Side-chain edits to an antibody Fv against a Pantoea nucleoside phosphorylase

A lysine on a β-strand, next to a tryptophan, marked the site on the target, a pyrimidine/purine nucleoside phosphorylase from Pantoea. All structures and outcomes described here were computed, and none was checked by experiment.

Target sequence: MSDTLTFDRTYIFFDGRVVLRDFYQDDIKLTMGYMAKGEFKWLADKTERFTIVSGLANFIFDGKIIPAEPGSIITVPEGKTFTVHVSEPIDYRCYYG

Starting Fv: VH: QVQLQQWGAGLLKPSETLSLTCAVYGVSISDNWWYWIRQPPGKGLEWIGEIMHGQPANYNPSLKSRVTISVDTSKNQFSLKLSSVTAADTAVYYCARLRPVNTPTPFGALDIWGQGTMVTVSS VL: DIQMTQSPSSLSASVGDRVTITCRASQSVIYFLNWYQQKPGKAPKLLIYATSYLQSGVPSRFSGSGSGTDFTLTISSLQPEDFATYYCQQEFYEPWTFGQGTKLEIK

The two are predicted to dock like this:
């Protein structure tokens, strides 16, 4: 596996309160994301595996509340909408599939 | 300030496709979640589905095979299509907006609704 | 699907009365419970979100409480304009589901 990340695109949502930067490493997609304090709703079009680097949040979907803190890993299954309730702005990594 | 206005054909025959449009005024349709809800005469409310621009729609499993929700950003509108209608689809149909991101308060609920469209499917 | 059951189905009360309407979920929805008011021929209007938060522009005589499976909407002093049907709605499980409604009539 290469040590190099190839930048693809930045996405800005919710008036700058959510910022996603997509990268590729050997055809594997990685998102480096930021969410401000607040609540955000999203659809997992593919299974999303979040790794929290800093901050505090709850991931809420389909009858579950999953606390998230630095080092937490949260998996949201494909086809689920989920809400992220951010109490301290989060920096995270997201892998797909 | 923010308003939703909806329209579409109100009388259908069985097997036809219901088609409704909801126009959004006072806010961009982007970065918001939009909903369709229905209410059979004299009965309670049923969630049909939801969409945010740039993502696939999410539907009530009971209707998923027959329903399509889509967004037209150029017109600031979103729409509902429900195929193969029967008398059981007779209802008032509402478009609605998910209450946008709070500052100090929890997120959720439907804060702005369209005026409703009565759809009757003949038997 | 989570079933939302409201009590009573209907009630009559006088202006000035304290009115309570209950909502029970078939499984815990924690605090993800909303209340709407609907007048005849009109779209629903949001009153309360997340159990107890009052929507902007809703009079302070409306309040909500509860957690888990049992929730209450309270009108502290009923006014003539409060004649309506009230719906609870959960947004913790998909699909979102509504209670069957409580019709409030003013004597």
């Amino acid at each position: 596996m290469s040590d190099t990340l190839t930048f693809d695109r930045t996405y800005i949502f919710f008036d700058g309160r959510v910022v996603l930067r997509d990268f590729y490493q050997d055809d594997i997609k990685l998102t480096m994301g930021y969410m401000a304090k607040g609540e955000f709703k999203w659809l997992a079009d593919k299974t999303e595996r979040f790794t929290i680097v800093s901050g505090l949040a709850n991931f809420i979907f389909d009858g579950k509340i999953i606390p998230a803190e630095p080092g937490s890993i949260i998996t949201v299954p494909e086809g689920k909408t989920f809400t992220v309730h951010v109490s301290e702005p989060i920096d995270y990594r997201c892998y797909y599939g | 300030q923010v308003q939703l206005q909806q329209w579409g054909a109100g009388l259908l025959k069985p097997s036809e496709t219901l088609s409704l449009t909801c126009a959004v005024y006072g806010v961009s349709i982007s970065d918001n979640w939009w909903y369709w809800i229905r209410q059979p005469p004299g009965k309670g409310l049923e969630w049909i589905g939801e969409i945010m621009h740039g993502q696939p729609a999410n539907y009530n499993p009971s209707l998923k095979s027959r329903v399509t929700i889509s967004v037209d950003t150029s017109k600031n509108q979103f729409s509902l299509k429900l195929s193969s209608v029967t008398a059981a689809d007779t209802a008032v149909y509402y478009c609605a907006r998910l209450r946008p991101v709070n500052t100090p308060t929890p997120f959720g609920a439907l804060d702005i609704w369209g005026q409703g469209t009565m759809v009757t499917v003949s038997s | 699907d989570i079933q939302m059951t409201q009590s009573p189905s209907s009630l009559s009360a006088s202006v000035g009365d304290r009115v309570t309407i209950t909502c029970r979920a078939s499984q815990s929805v924690i605090y993800f419970l909303n209340w709407y008011q609907q007048k005849p021929g009109k779209a629903p209007k949001l009153l309360i979100y997340a159990t107890s938060y009052l929507q902007s522009g809703v009079p302070s005589r409306f309040s909500g409480s509860g957690s888990g499976t049992d929730f209450t909407l309270t009108i502290s002093s009923l006014q003539p304009e409060d004649f309506a049907t009230y719906y609870c709605q959960q947004e913790f499980y998909e699909p979102w589901t509504f209670g069957q409604g409580t019709k409030l009539e003013i004597k």

Heavy- and light-chain residues carry the prefixes H: and L:, and target residues have none. Numbering is sequential along each chain and follows no antibody scheme.

In the starting model, Lys41 formed a salt bridge with H:Glu50 and a backbone hydrogen bond with H:Trp33. H:Asp31 and H:Met52 lay against Phe14, H:Phe107 against Glu39, and L:Phe32 and L:Phe92 against Ile60 and Ile65. Each candidate was made from, and compared with, the incumbent, the best design up to that point.

The H:L98F form was predicted to perform worse than the incumbent. The leucine, in CDR-H3, had only grazed Lys41, and the candidate gave no reliable bound structure. A phenyl ring may have been too bulky there.

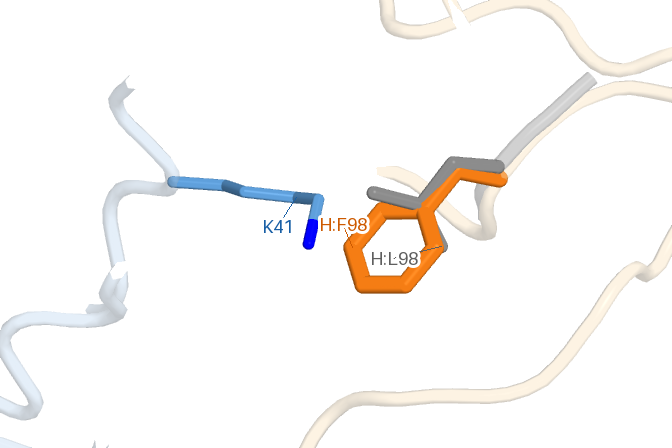
H:L98F near Lys41, with the old side chain gray, the new one orange and target residues blue. Each close-up shows one of several predicted models, with close polar atoms joined by dashes; the text counts only contacts that most of the models share.

For H:Y35S + H:E50Y + H:P106V + L:Y93F, predicted binding was weakened. The complex could not be modelled with confidence. Removing the H:Glu50 charge that paired with Lys41 was a plausible cause, but the edits were not separated.

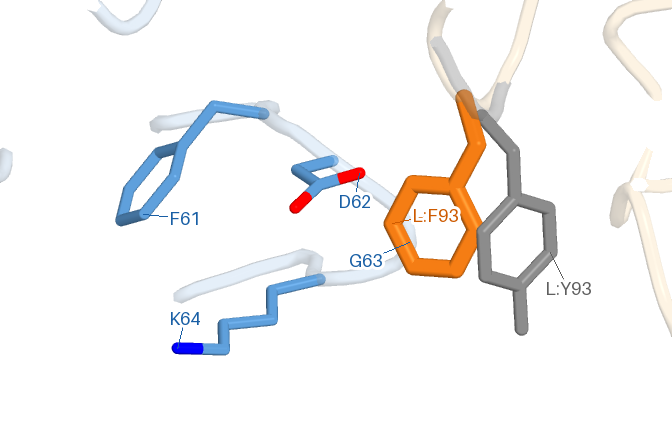
L:Y93F, overlaid on the earlier pose, with Phe61, Asp62, Gly63 and Lys64.

H:D31G + H:Y35I + H:P56Q + L:Y93L was expected to weaken binding. The original residues had touched Phe14, Lys41, Leu43 and Asp45, and Asp62 and Gly63, respectively. With no dependable placement on the target, the loss could not be traced to any one of them.

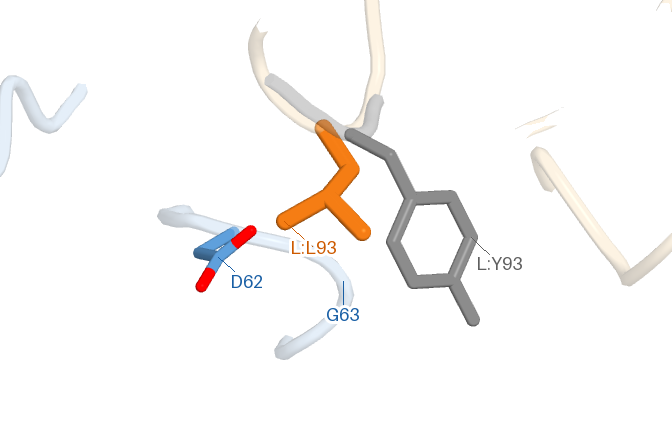
L:Y93L, overlaid on the earlier pose, with Asp62 and Gly63.

H:G54R was predicted to make the binder more potent, and became the incumbent. The CDR-H2 glycine had made no lasting contact, whereas the arginine rested on Phe13, which H:Met52 now also reached. A long side chain that can lie along an aromatic ring probably extended the interface.

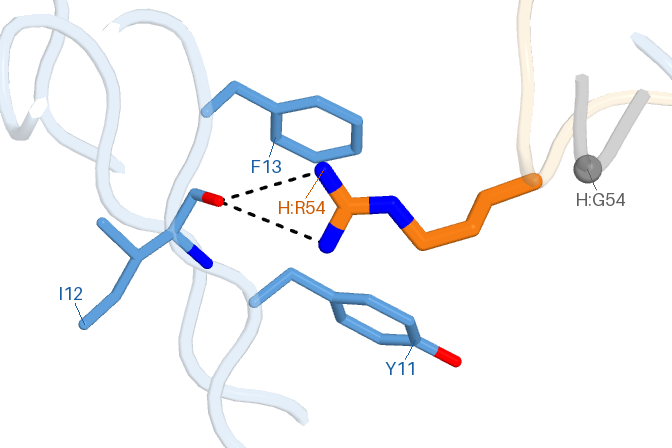
H:G54R with Tyr11, Ile12 and Phe13.

The L:E94D form performed better than the incumbent in the prediction and was kept. The CDR-L3 glutamate had hydrogen-bonded to Thr81, while the shorter aspartate only brushed Thr81 and Asp62. These contacts did not explain the gain.

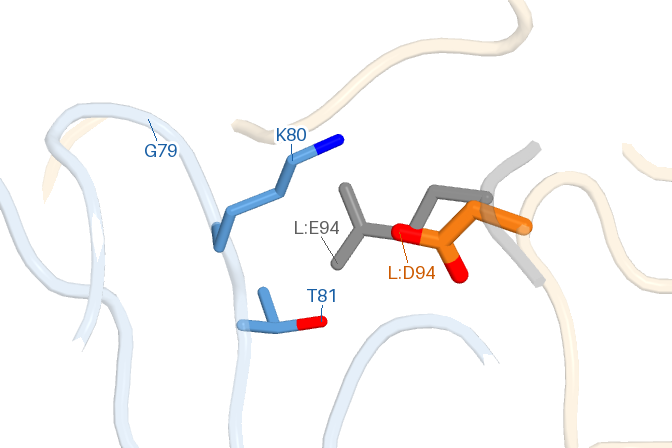
L:E94D with Gly79, Lys80 and Thr81.

For H:W33F, predicted binding was greatly weakened, and no trustworthy complex emerged. The CDR-H1 tryptophan had covered Lys41, Trp42 and Thr81 and bonded to the Lys41 backbone. Phenylalanine is smaller and lacks the indole NH, so aromatic character alone was apparently insufficient.

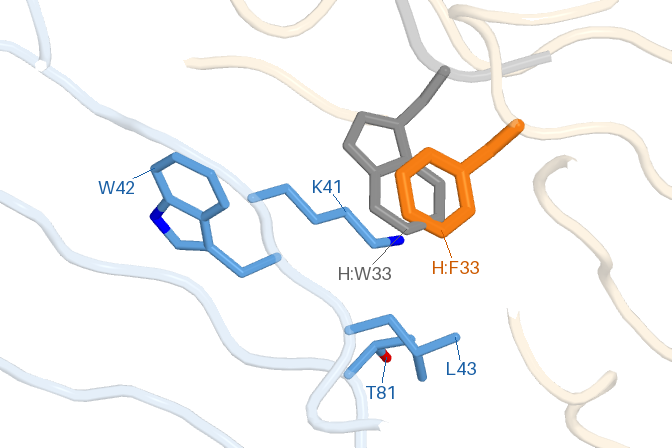
H:W33F with Lys41, Trp42, Leu43 and Thr81.

H:E50D + H:P104L + L:F92S + L:Y93W was expected to weaken binding severely. Its position on the target was uncertain. The set shortened the acid that reached Lys41 and removed the ring that covered Ile60 and Gly63 to Ile65, and either change could have been costly.

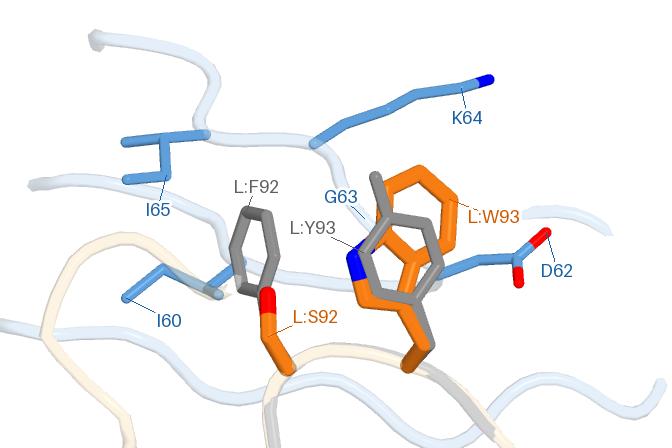
L:F92S + L:Y93W, overlaid on the earlier pose, with Ile60, Asp62, Gly63, Lys64 and Ile65.

H:P56G + H:P100L + H:F107G + H:G108E made the binder far more potent in the model, and all four edits were carried forward. In CDR-H3, two positions without steady contacts became engaged: H:Leu100 lay along Glu39, Phe40 and Lys41, and H:Glu108 formed a second salt bridge to Lys41 and a hydrogen bond to Thr83. H:Tyr35 also bonded to Lys41. The new glycines gave up most of their predecessors' contacts, including those of H:Phe107 with Glu39 and Thr83. Fuller enclosure of the lysine probably outweighed these losses, although no edit was tested alone.

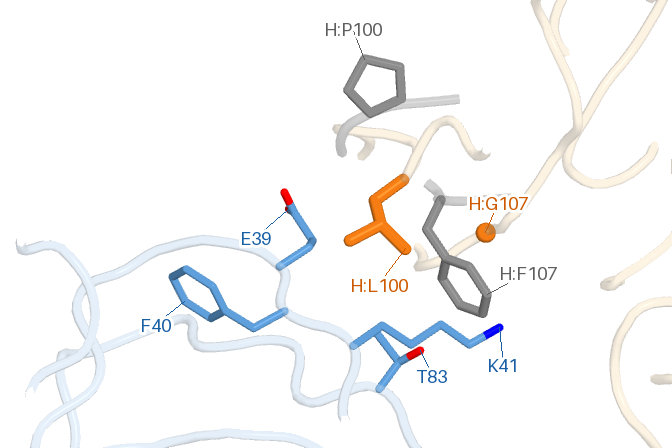
H:P100L + H:F107G with Glu39, Phe40, Lys41 and Thr83, the old binder overlaid on the new pose.

The H:W33I + H:Q55W + H:N102H + H:P106Q form was predicted to perform far worse than the incumbent. H:Ile33 retained only packing on Lys41, and H:Trp55 touched Phe13, Trp42 and Leu43 without the glutamine's hydrogen bonds to the target backbone. H:Gln106 lost the proline's packing on Ile60, and the CDR-H1 hold on Phe14 disappeared. New contacts from H:His102, including bonds to Arg17 and Glu39, did not compensate. The result was consistent with a need for H:Trp33.

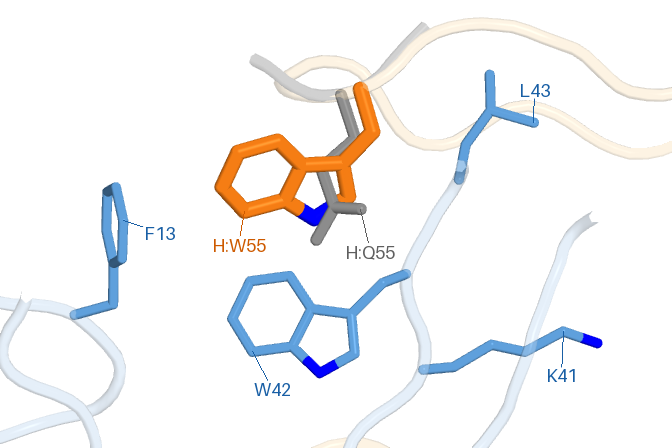
H:Q55W with Phe13, Lys41, Trp42 and Leu43.

For H:V101G, predicted binding was essentially unchanged, and the incumbent stayed. The valine had scarcely met Glu39. Its removal let the backbone at H:Gly101 and H:Gly107 hydrogen-bond to that residue, but a more flexible loop may have offset the benefit.

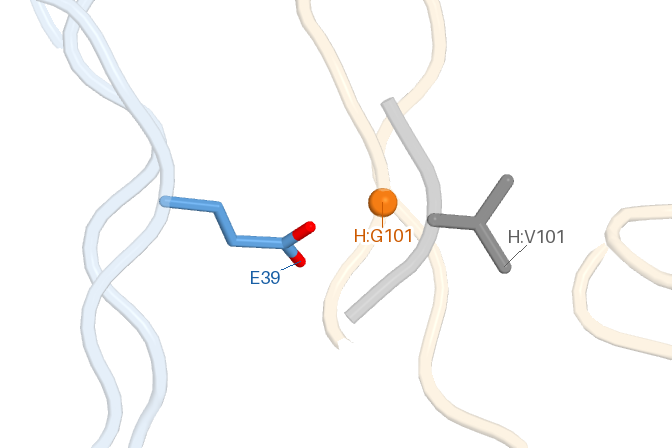
H:V101G with Glu39.

H:V101G + H:T103S + L:Y53N + L:W96T was expected to improve binding, and became the incumbent. H:Gly101 and H:Gly107 again bonded to Glu39, now with an added main-chain pairing from H:Gly101, and H:Asn102 bonded to Arg17. None of the other three new residues held a contact, and only L:Trp96 had previously come near the target, at Lys41. Because H:V101G alone had been neutral, the gain presumably required an indirect contribution from at least one of them.

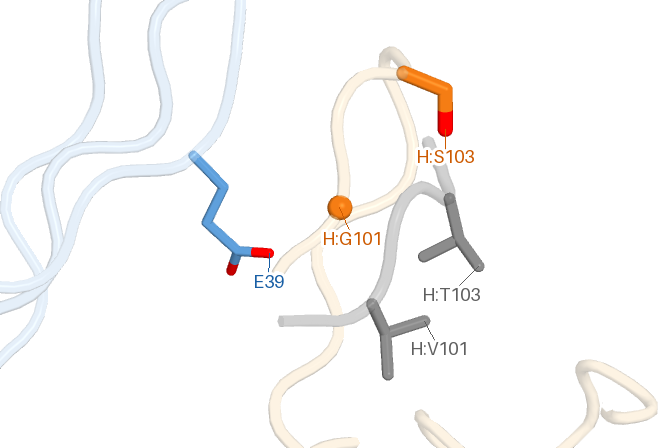
H:V101G + H:T103S with Glu39.

H:P106S + H:E108W + L:F92N + L:D94R left the binder far less potent by prediction. H:Trp108 packed on Glu39 to Lys41 but forfeited the salt bridge and the Thr83 bond, while L:Arg94 brought a positive charge close to Lys41. L:Asn92 lost the phenylalanine's cover of the isoleucines and its backbone bond to Gly63. Poorer charge matching and hydrophobic packing probably both contributed, despite a new salt bridge from L:Glu91 to Lys41.

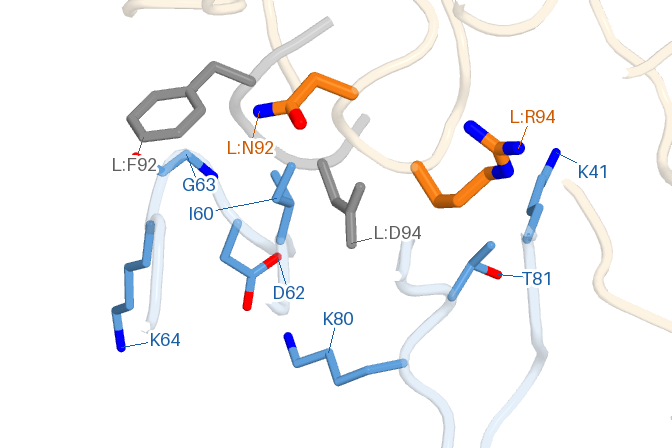
L:F92N + L:D94R with Lys41, Ile60, Asp62, Gly63, Lys64, Lys80 and Thr81.

The H:G107W form was modelled as performing on a par with the incumbent and was not adopted. The tryptophan only skimmed His85. The bonds from H:Gly101 and H:Gly107 to Glu39 and from H:Asn102 to Arg17 were lost, while neighbouring residues gained packing on Glu39 to Lys41, in what appeared to be an even trade.

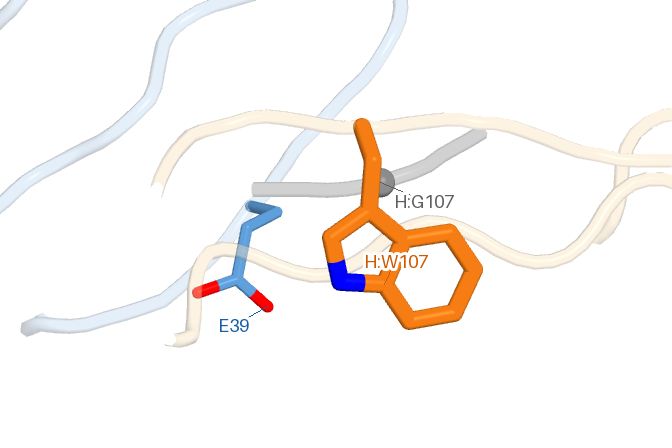
H:G107W with Glu39.

For H:N102K, predicted binding was about the same, so the asparagine remained. Its hydrogen bond to Arg17 gave way to packing between two positively charged side chains. Tolerance of that pairing suggested that the bond contributed little.

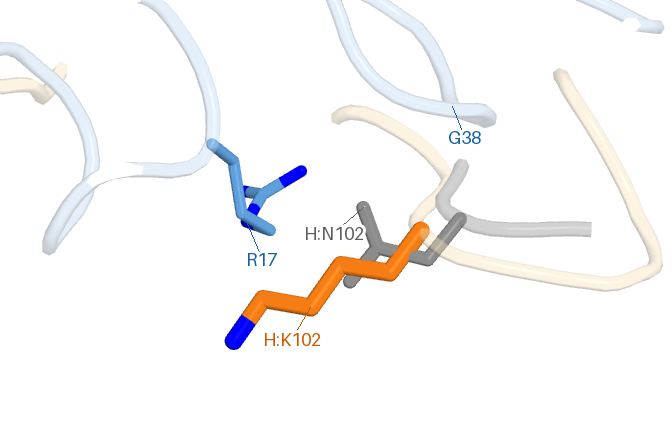
H:N102K with Arg17 and Gly38.

H:S103T was expected to leave binding as it was, and was not kept. The serine had made no steady contact, and the restored threonine merely approached His85. The bond from H:Asn102 to Arg17 again vanished without evident cost. The reversal also implied that H:T103S had not been essential to the earlier gain.

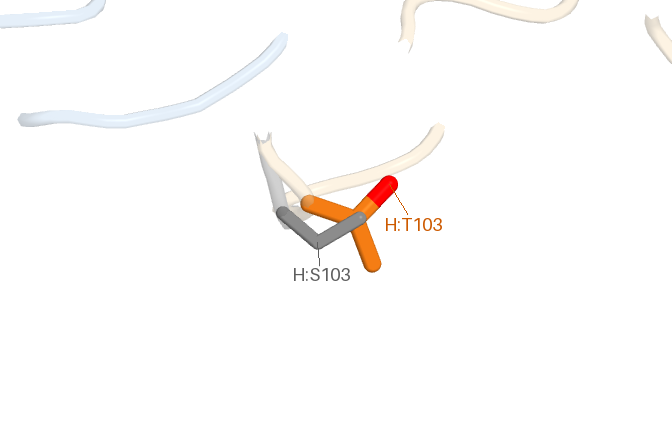
H:S103T, with no target residue close enough to be drawn.

H:E50S + H:R54K + H:L98E + H:P104F was predicted to make the binder far less potent. H:Ser50 lost the salt bridge to Lys41, and a replacement bridge from H:Glu98 did not rescue the candidate. H:Lys54 hardly reached Phe13 and lacked the bond that the arginine had by then formed with the Ile12 backbone, while H:Phe104 added only glancing contacts. The placement of the acid and the arginine's guanidinium may both have mattered.

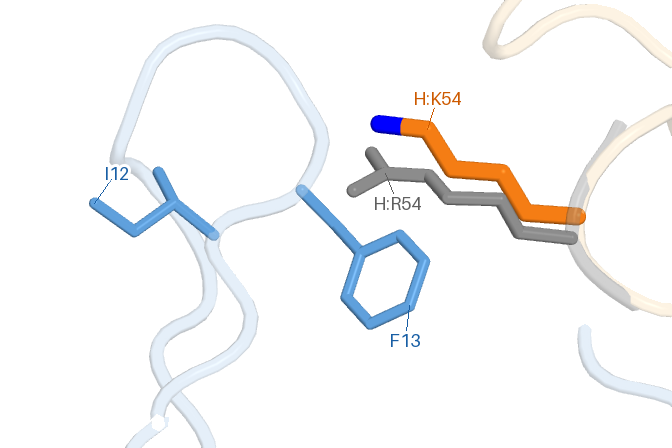
H:R54K with Ile12 and Phe13.

The H:D31R + H:M52Q + H:P104A + L:I30L form performed far worse than the incumbent in the computation, with no credible bound arrangement. H:Asp31 and H:Met52 had both packed on Phe13 and Phe14, whereas the other two positions had made little or no contact. Reversing one charge and making the methionine polar may have disrupted this aromatic patch.

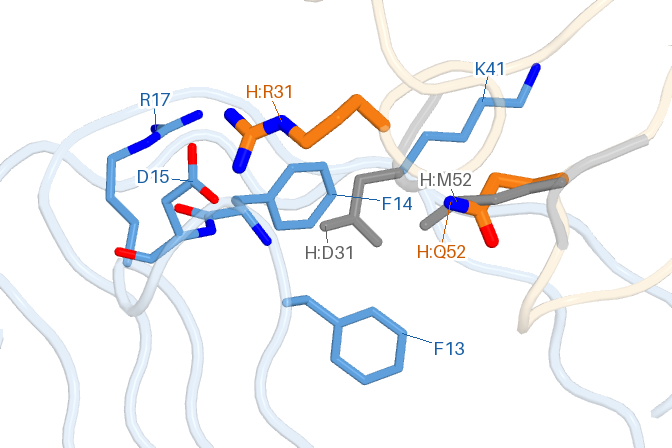
H:D31R + H:M52Q, overlaid on the earlier pose, with Phe13, Phe14, Asp15, Arg17 and Lys41.

The best design overall carried H:G54R + H:P56G + H:P100L + H:V101G + H:T103S + H:F107G + H:G108E + L:Y53N + L:E94D + L:W96T. It was predicted to bind far better than the start, with a confidently modelled interface.

Final Fv: VH: QVQLQQWGAGLLKPSETLSLTCAVYGVSISDNWWYWIRQPPGKGLEWIGEIMHRQGANYNPSLKSRVTISVDTSKNQFSLKLSSVTAADTAVYYCARLRLGNSPTPGEALDIWGQGTMVTVSS VL: DIQMTQSPSSLSASVGDRVTITCRASQSVIYFLNWYQQKPGKAPKLLIYATSNLQSGVPSRFSGSGSGTDFTLTISSLQPEDFATYYCQQEFYDPTTFGQGTKLEIK

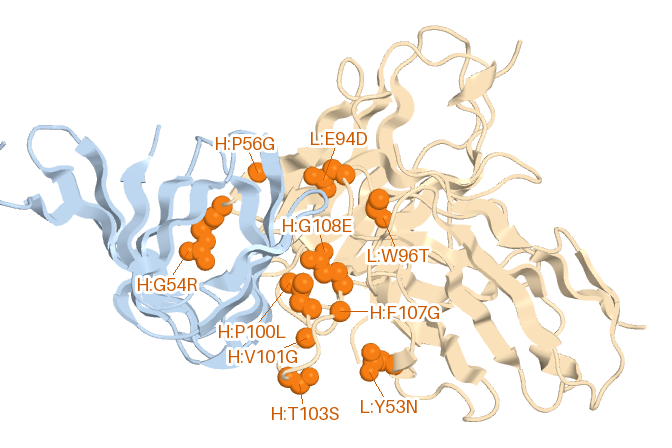
The final complex, with the target pale blue, the binder pale orange and side chains that differ from the start as orange spheres.

The predictions favored a binder that enclosed Lys41, with glutamates at H:50 and H:108, tyrosine at H:35, leucine at H:100 and, most clearly, tryptophan at H:33. At Phe13 and Phe14 they favored arginine at H:54 alongside H:Asp31 and H:Met52, and at Ile60 and Ile65 the best design kept phenylalanines at L:32 and L:92. H:Gln55 bonded to the Leu43 backbone, glycines in CDR-H3 brought the main chain to Glu39, and aspartate was preferred to glutamate at L:94. Positions H:102, H:103 and H:107 tolerated the substitutions tried. The predictions disfavored replacing H:Trp33 or putting phenylalanine at H:98. On evidence from combined edits only, they also disfavored removing or shortening the acids around Lys41, placing a positive charge beside it, and making H:52 or L:92 polar.